Scientist: Our binder covers a helical face of the exodeoxyribonuclease VII small subunit from a Clostridiaceae bacterium, where greasy patches lie among polar and charged side chains.

The target is MKKEKSKLEELIIDKEPESFQKALDEIAKIVDELESTQNDLERSVKLFKRGSFLNKWAEAYLNEMEEEIKKITDSEV

The starting minibinder, 74 residues long, is SKKEKKKRDLKDFKKFAKRLERTERRVDRLIAAAPSGSEEARQARRMRRALRRFLRPAEEIIEELEEELEEEED

In silico complex, binder last:
Amino acid sequence: MKKEKSKLEELIIDKEPESFQKALDEIAKIVDELESTQNDLERSVKLFKRGSFLNKWAEAYLNEMEEEIKKITDSEV
Amino acid sequence: SKKEKKKRDLKDFKKFAKRLERTERRVDRLIAAAPSGSEEARQARRMRRALRRFLRPAEEIIEELEEELEEEED
Repeated sequence: MKKEKSKLEELIIDKEPESFQKALDEIAKIVDELESTQNDLERSVKLFKRGSFLNKWAEAYLNEMEEEIKKITDSEV
Repeated sequence: SKKEKKKRDLKDFKKFAKRLERTERRVDRLIAAAPSGSEEARQARRMRRALRRFLRPAEEIIEELEEELEEEED
């Protein structure tokens, strides 16, 4: 683990998650970290930016779910 | 300056929190529209849970930053 600079500072903001479930898991971990590192504003900004990217990525997945739900709802009528 | 950086970060956090709230409402509409027991409803509920977990600490951090900025300006 402990490369003093590389792991804590190599939060890759734009890396696409491997799956929807892993994106949600990472959001949960970001929340936990935000609560424990509030004294480090620079780290909090990086975590915020990563969380924002994950949410935006998950919104694209939401678009697909919305279309699927629409198909189901329309076919029932 | 350091104060201007704090103000900019606060503004970005507020924008992000508003985006999360809007996304949560969108997910709530999806859950309401989806047939009971569907895969889409189940996935939407998982998404809602993750968003709700993120909203709480985001709002708390915003309030804390606002208090720090007000105290520093006194």

Colleague: All structures and binding effects here come from prediction, not laboratory measurement. Each variant is compared with the reference, the best design so far.

Scientist: Take binder substitutions P35->W and M47->L. Loop residue P35 has no steady contact, while M47, in helix 2, meets target F20, L24, A58 and L62.

Colleague: Predicted affinity decreases. The variant has no reliable placement on the target, so contacts cannot explain why.

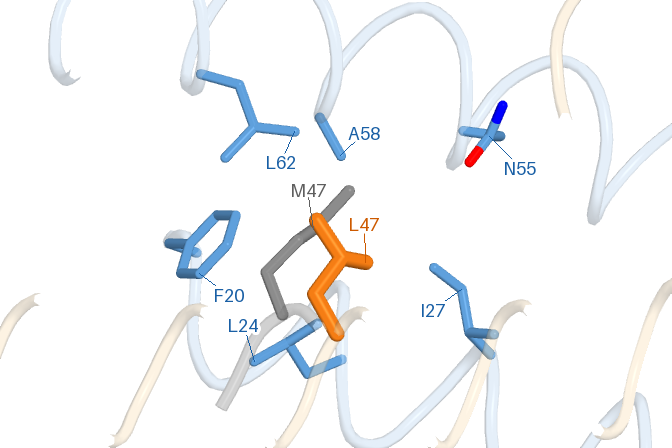
M47->L near target F20, L24 and L62, with the old side chain gray, the new one orange and target residues blue. Each close-up shows one of several predicted models, with close polar atoms joined by dashes; the text goes by what most predictions agree on, which may be fewer bonds.

Scientist: What about R53->Y and L65->E, in helix 2? R53 forms a salt bridge with target D32, and L65 grazes target L41.

Colleague: This is expected to be a weaker binder, again with an uncertain position. A charge beside greasy L41 may be costly.

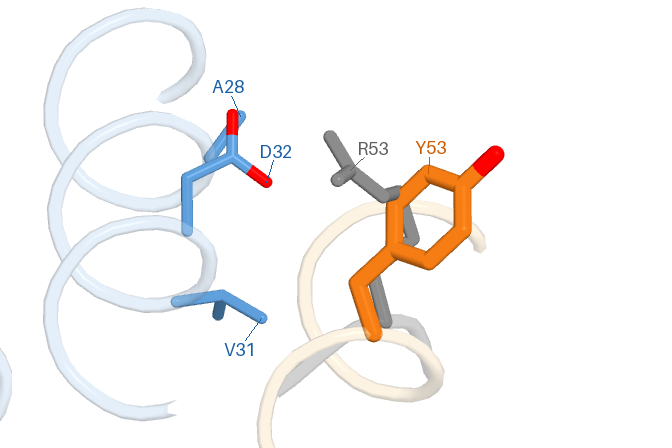
R53->Y near target A28, V31 and D32.

Scientist: In helix 1, D9->Q and F13->L? D9 brushes target V45, and F13 rests on target F48.

Colleague: Predicted affinity is essentially unchanged, so the reference stays. Q9 leans on V45 and L13 still reaches F48, suggesting leucine can cover for the ring.

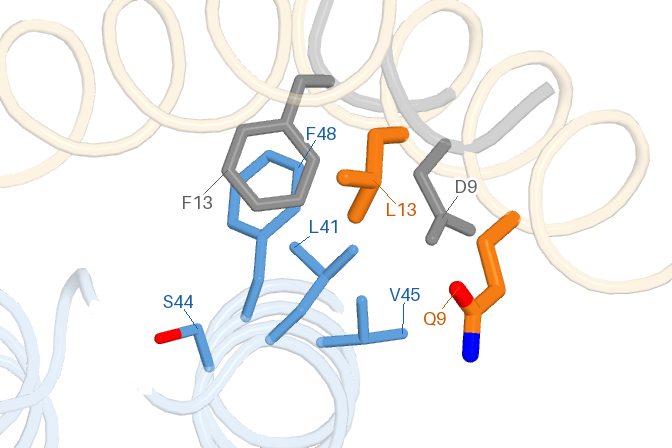
F13->L and D9->Q near target V45 and F48.

Scientist: And R19->E with E40->L? R19, in helix 1, lies against target K56 and pairs with target E59. E40, in helix 2, touches target I69.

Colleague: Predicted affinity increases, making this the reference. E19 forms a salt bridge with K56, and L40 settles against target L62, M65 and E66. Binder R26 switches its salt bridge from target E66 to E59. Leucine plausibly suits that largely greasy patch better than glutamate, though either substitution could be responsible.

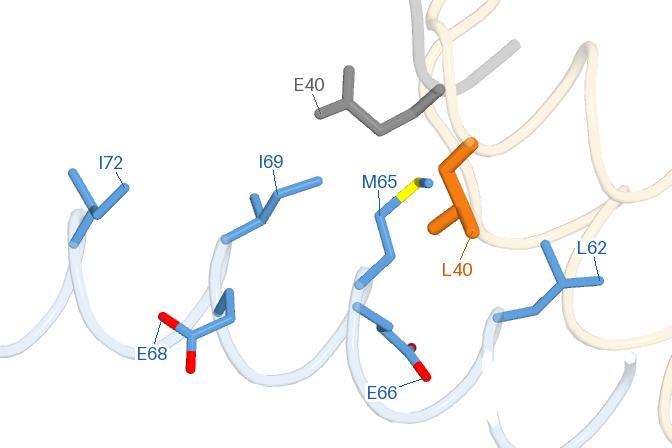
E40->L near target L62, M65, E66 and I69.

Scientist: How about A44->K and A58->W, in helix 2? A44 skims target L62, and binder A58 sits against target F48.

Colleague: Predicted affinity decreases sharply, and no trustworthy complex emerges. Large side chains may not fit where these alanines face the target.

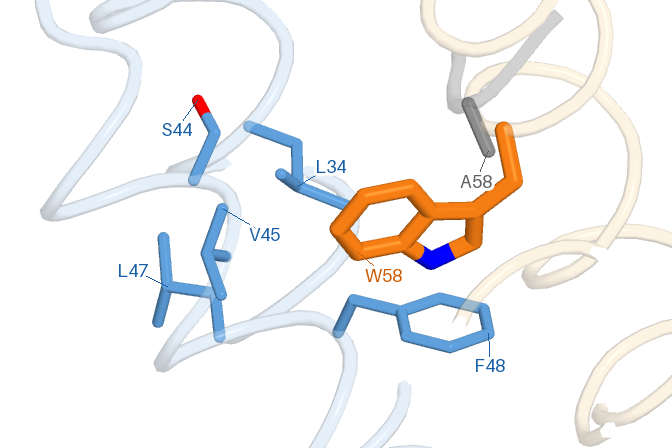
A58->W near target L34, S44 and F48.

Scientist: L40->F with R53->E? L40 contacts target L62, M65 and E66, and in this reference R53 just brushes target V31.

Colleague: That is expected to be a weaker binder, although F40 adds target I69 and E53 presses on V31. The contacts don't explain it, but glutamate near target D32 could be unfavorable.

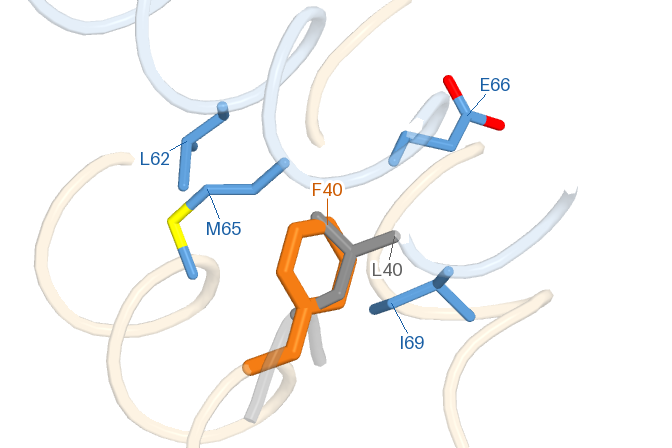
L40->F near target L62, M65, E66 and I69.

Scientist: What of T23->S and R46->S? T23, in helix 1, rests on target E59. R46, in helix 2, hydrogen-bonds to target Q21 and touches target L24.

Colleague: We expect a stronger binder, and both carry forward. S23 hydrogen-bonds to target N55 and E59, while S46 hardly reaches L24. A small hydroxyl may fit that polar pair well, though its effect isn't isolated.

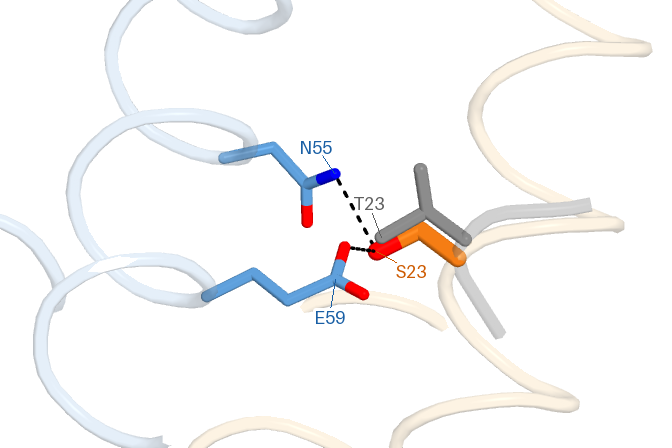
T23->S near target N55 and E59.

Scientist: Then S23->N and L40->V? S23 has those hydrogen bonds, and L40 now contacts target L62, M65, E66 and I69.

Colleague: Predicted affinity holds about level, and neither is kept. N23 retains the bond to N55, and V40 meets target M65, E68 and I69. Similar chemistry seems tolerated at each site.

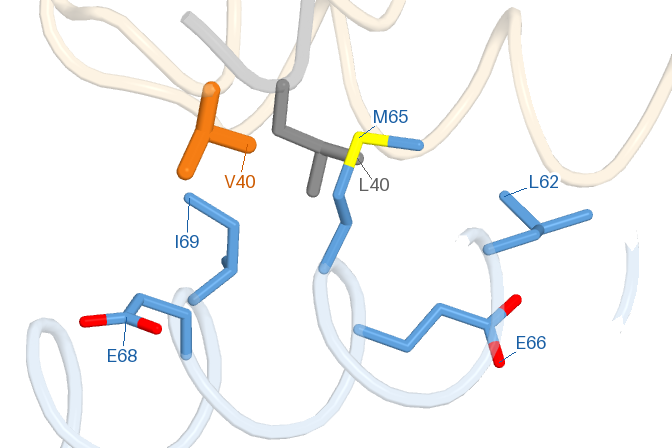
L40->V near target M65, E68 and I69.

Scientist: Consider R26->M and A58->G. R26, in helix 1, pairs with target E59, and binder A58 rests on target F48.

Colleague: This is expected to be a much weaker binder. M26 touches E59 without a salt bridge, G58 scarcely reaches F48, and binder F54 loses target L34. Lost charge pairing, lost packing and glycine's tendency to loosen helices could all contribute.

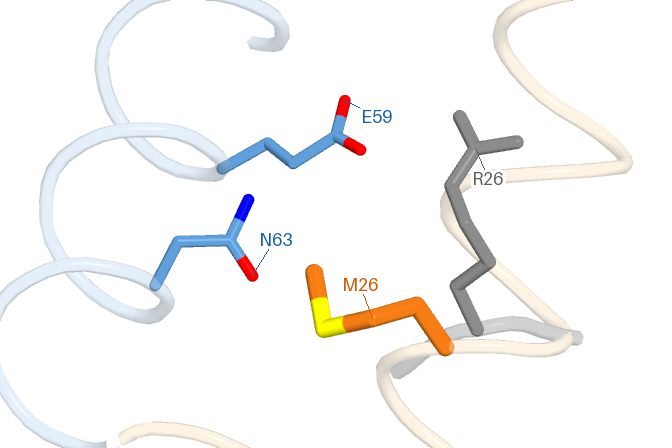
R26->M near target E59 and N63.

Scientist: A44->M and I61->Y? A44 skims target L62, while I61, in helix 2, lightly touches target L34, L41, S44 and F48.

Colleague: Predicted affinity decreases steeply, with no dependable binding arrangement. Both add bulk, so crowding is a possible cause.

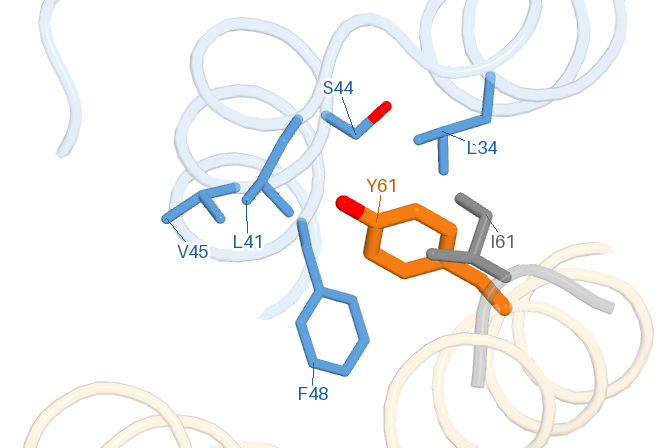
I61->Y near target L34, L41, S44 and F48.

Scientist: What happens with L40->M and R53->F? L40 covers the patch around target M65, and R53 here touches target V31 and pairs with target D32.

Colleague: Predicted affinity decreases. M40 loses target L62, and F53 forms no salt bridge and only grazes V31. Apparently neither replaces what it gives up.

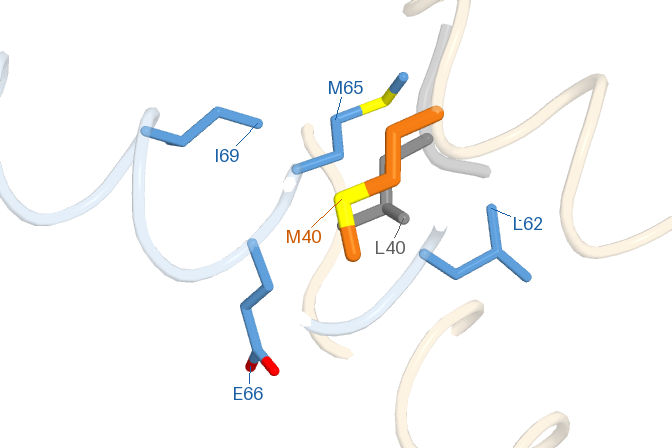
L40->M near target L62, M65, E66 and I69.

Scientist: And A44->M with A58->I, replacing the alanines by target L62 and F48?

Colleague: Expect a far weaker binder. M44 and I58 do lie against those residues, but binder L40 loses target L62 and E66, and binder L65 loses target L41. The extra bulk may prop helix 2 away from the surface.

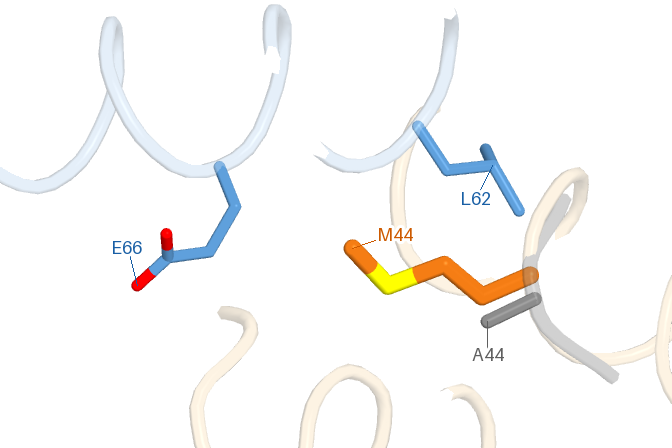
A44->M near target L62 and E66.

Scientist: L20->E and E64->R? L20, in helix 1, touches target N55, and E64, in helix 2, has no lasting contact.

Colleague: Predicted affinity is about the same, so the reference stands. E20 hydrogen-bonds to N55, and R64 to the backbone of target Q38. Exposed hydrogen bonds often gain little, since water is an equally good partner.

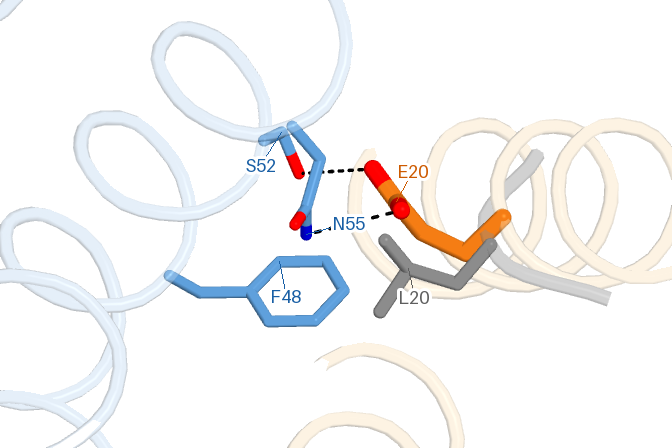
L20->E near target F48, S52 and N55.

Scientist: How do M47->A and L51->V fare, in helix 2? M47 spans target F20, L24, N55, A58, E59 and L62, and L51 touches target N55.

Colleague: This is expected to be a stronger binder and becomes the reference. Both new side chains make only faint contact, but binder E39 gains target M65 and binder P57 gains target F48. Trimming them may let helix 2 seat better.

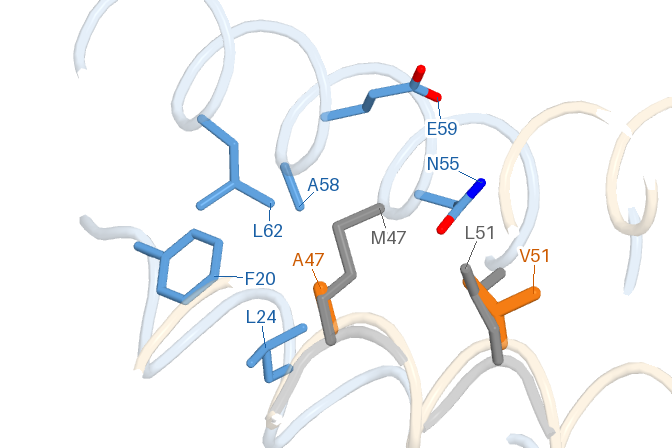
M47->A and L51->V near target F20, L24, N55 and L62.

Scientist: What about L20->F and R53->G? L20 now grazes target F48 and N55, while R53 touches target V31 and pairs with target D32.

Colleague: Predicted affinity increases, and both are kept. Binder F20 lies across target F48, G51, S52 and N55, and binder A50 and F54 gain target I27. G53 hardly touches V31, so the salt bridge is dispensable here. The ring probably fills the space over G51, which has no side chain, though glycine's share is unknown.

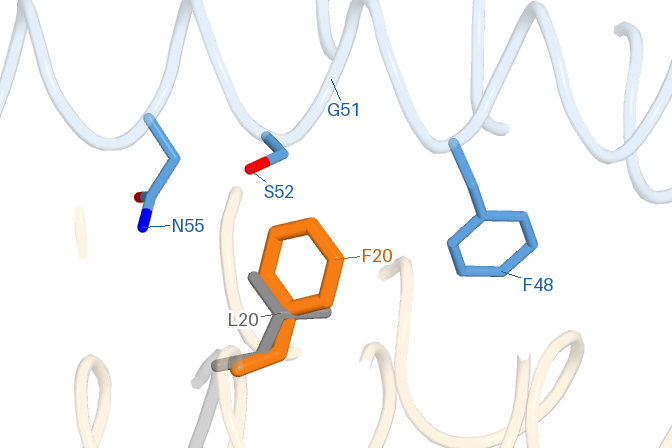
L20->F near target F48, G51, S52 and N55.

Scientist: F16->L with G53->E? F16, in helix 1, rests on target F48 and K49, and G53 brushes target V31.

Colleague: Predicted affinity decreases greatly. The new residues keep those contacts, but binder F20 and P57 lose target F48, and binder F54 loses target I27. The F16 ring may support the surrounding packing, or glutamate near target D32 may again be unfavorable.

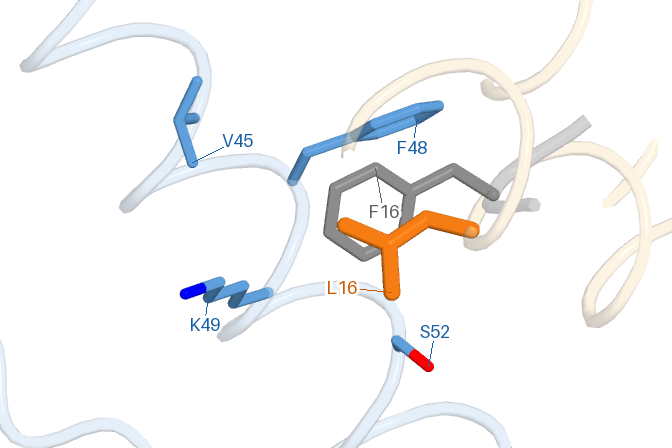
F16->L near target F48 and K49.

Scientist: And F16->I with F20->V? Both binder rings contact target F48, with F16 also on target K49 and F20 on target G51, S52 and N55.

Colleague: That is expected to be a much weaker binder. I16 keeps its partners, but V20 reaches only S52, and binder P57 again loses F48. These smaller, beta-branched residues probably cover less surface and suit a helix less well.

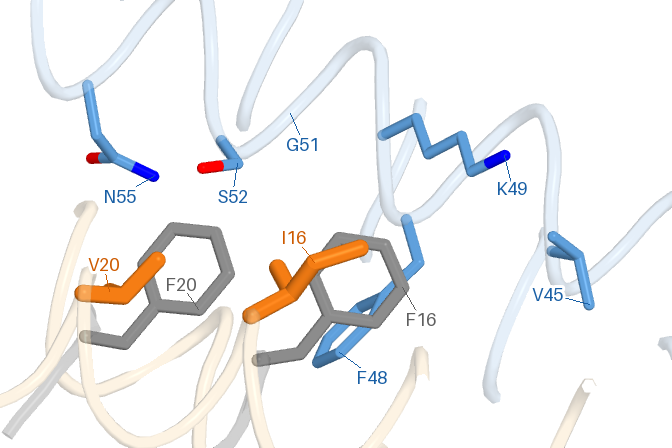
F20->V and F16->I near target F48, G51, S52 and N55.

Scientist: Which design is best overall?

Colleague: The one carrying R19->E, L20->F, T23->S, E40->L, R46->S, M47->A, L51->V and R53->G. It is expected to be a far stronger binder than the start, and its interface is predicted with confidence.

Its sequence is SKKEKKKRDLKDFKKFAKEFERSERRVDRLIAAAPSGSELARQARSARRAVRGFLRPAEEIIEELEEELEEEED

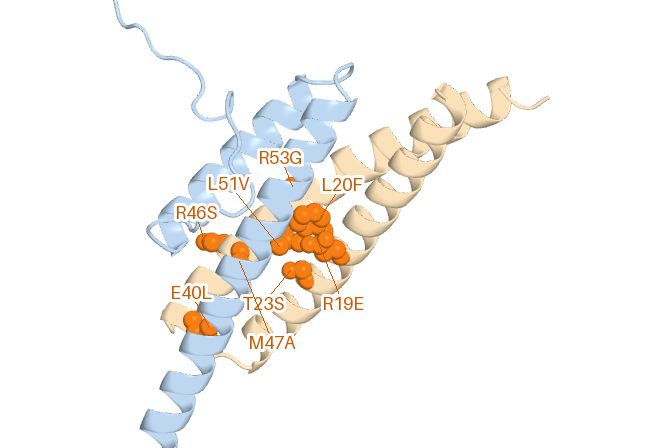
The final complex, with the target pale blue, the binder pale orange and side chains that differ from the start as orange spheres.

Scientist: So what does this target want from a binder?

Colleague: The predictions favor aromatic packing around target F48, from binder F13, F16, F20 and F54, with F54 also covering target I27, I30, V31 and L34. Leucine seems tolerated at binder position 13. They favor a medium aliphatic residue at binder 40 against target L62, M65 and I69, a small hydrogen-bonding residue at 23 for target N55 and E59, and arginine at 26 to pair with E59.

Because substitutions come in pairs, individual preferences remain inferences. Still, the predictions favor alanine at binder 44 and 58 and small residues at 47 and 51. They argue against added bulk where helix 2 lies close to the target, glycine at 58, glutamate or an aromatic at 53, and shrinking the rings at 16 and 20.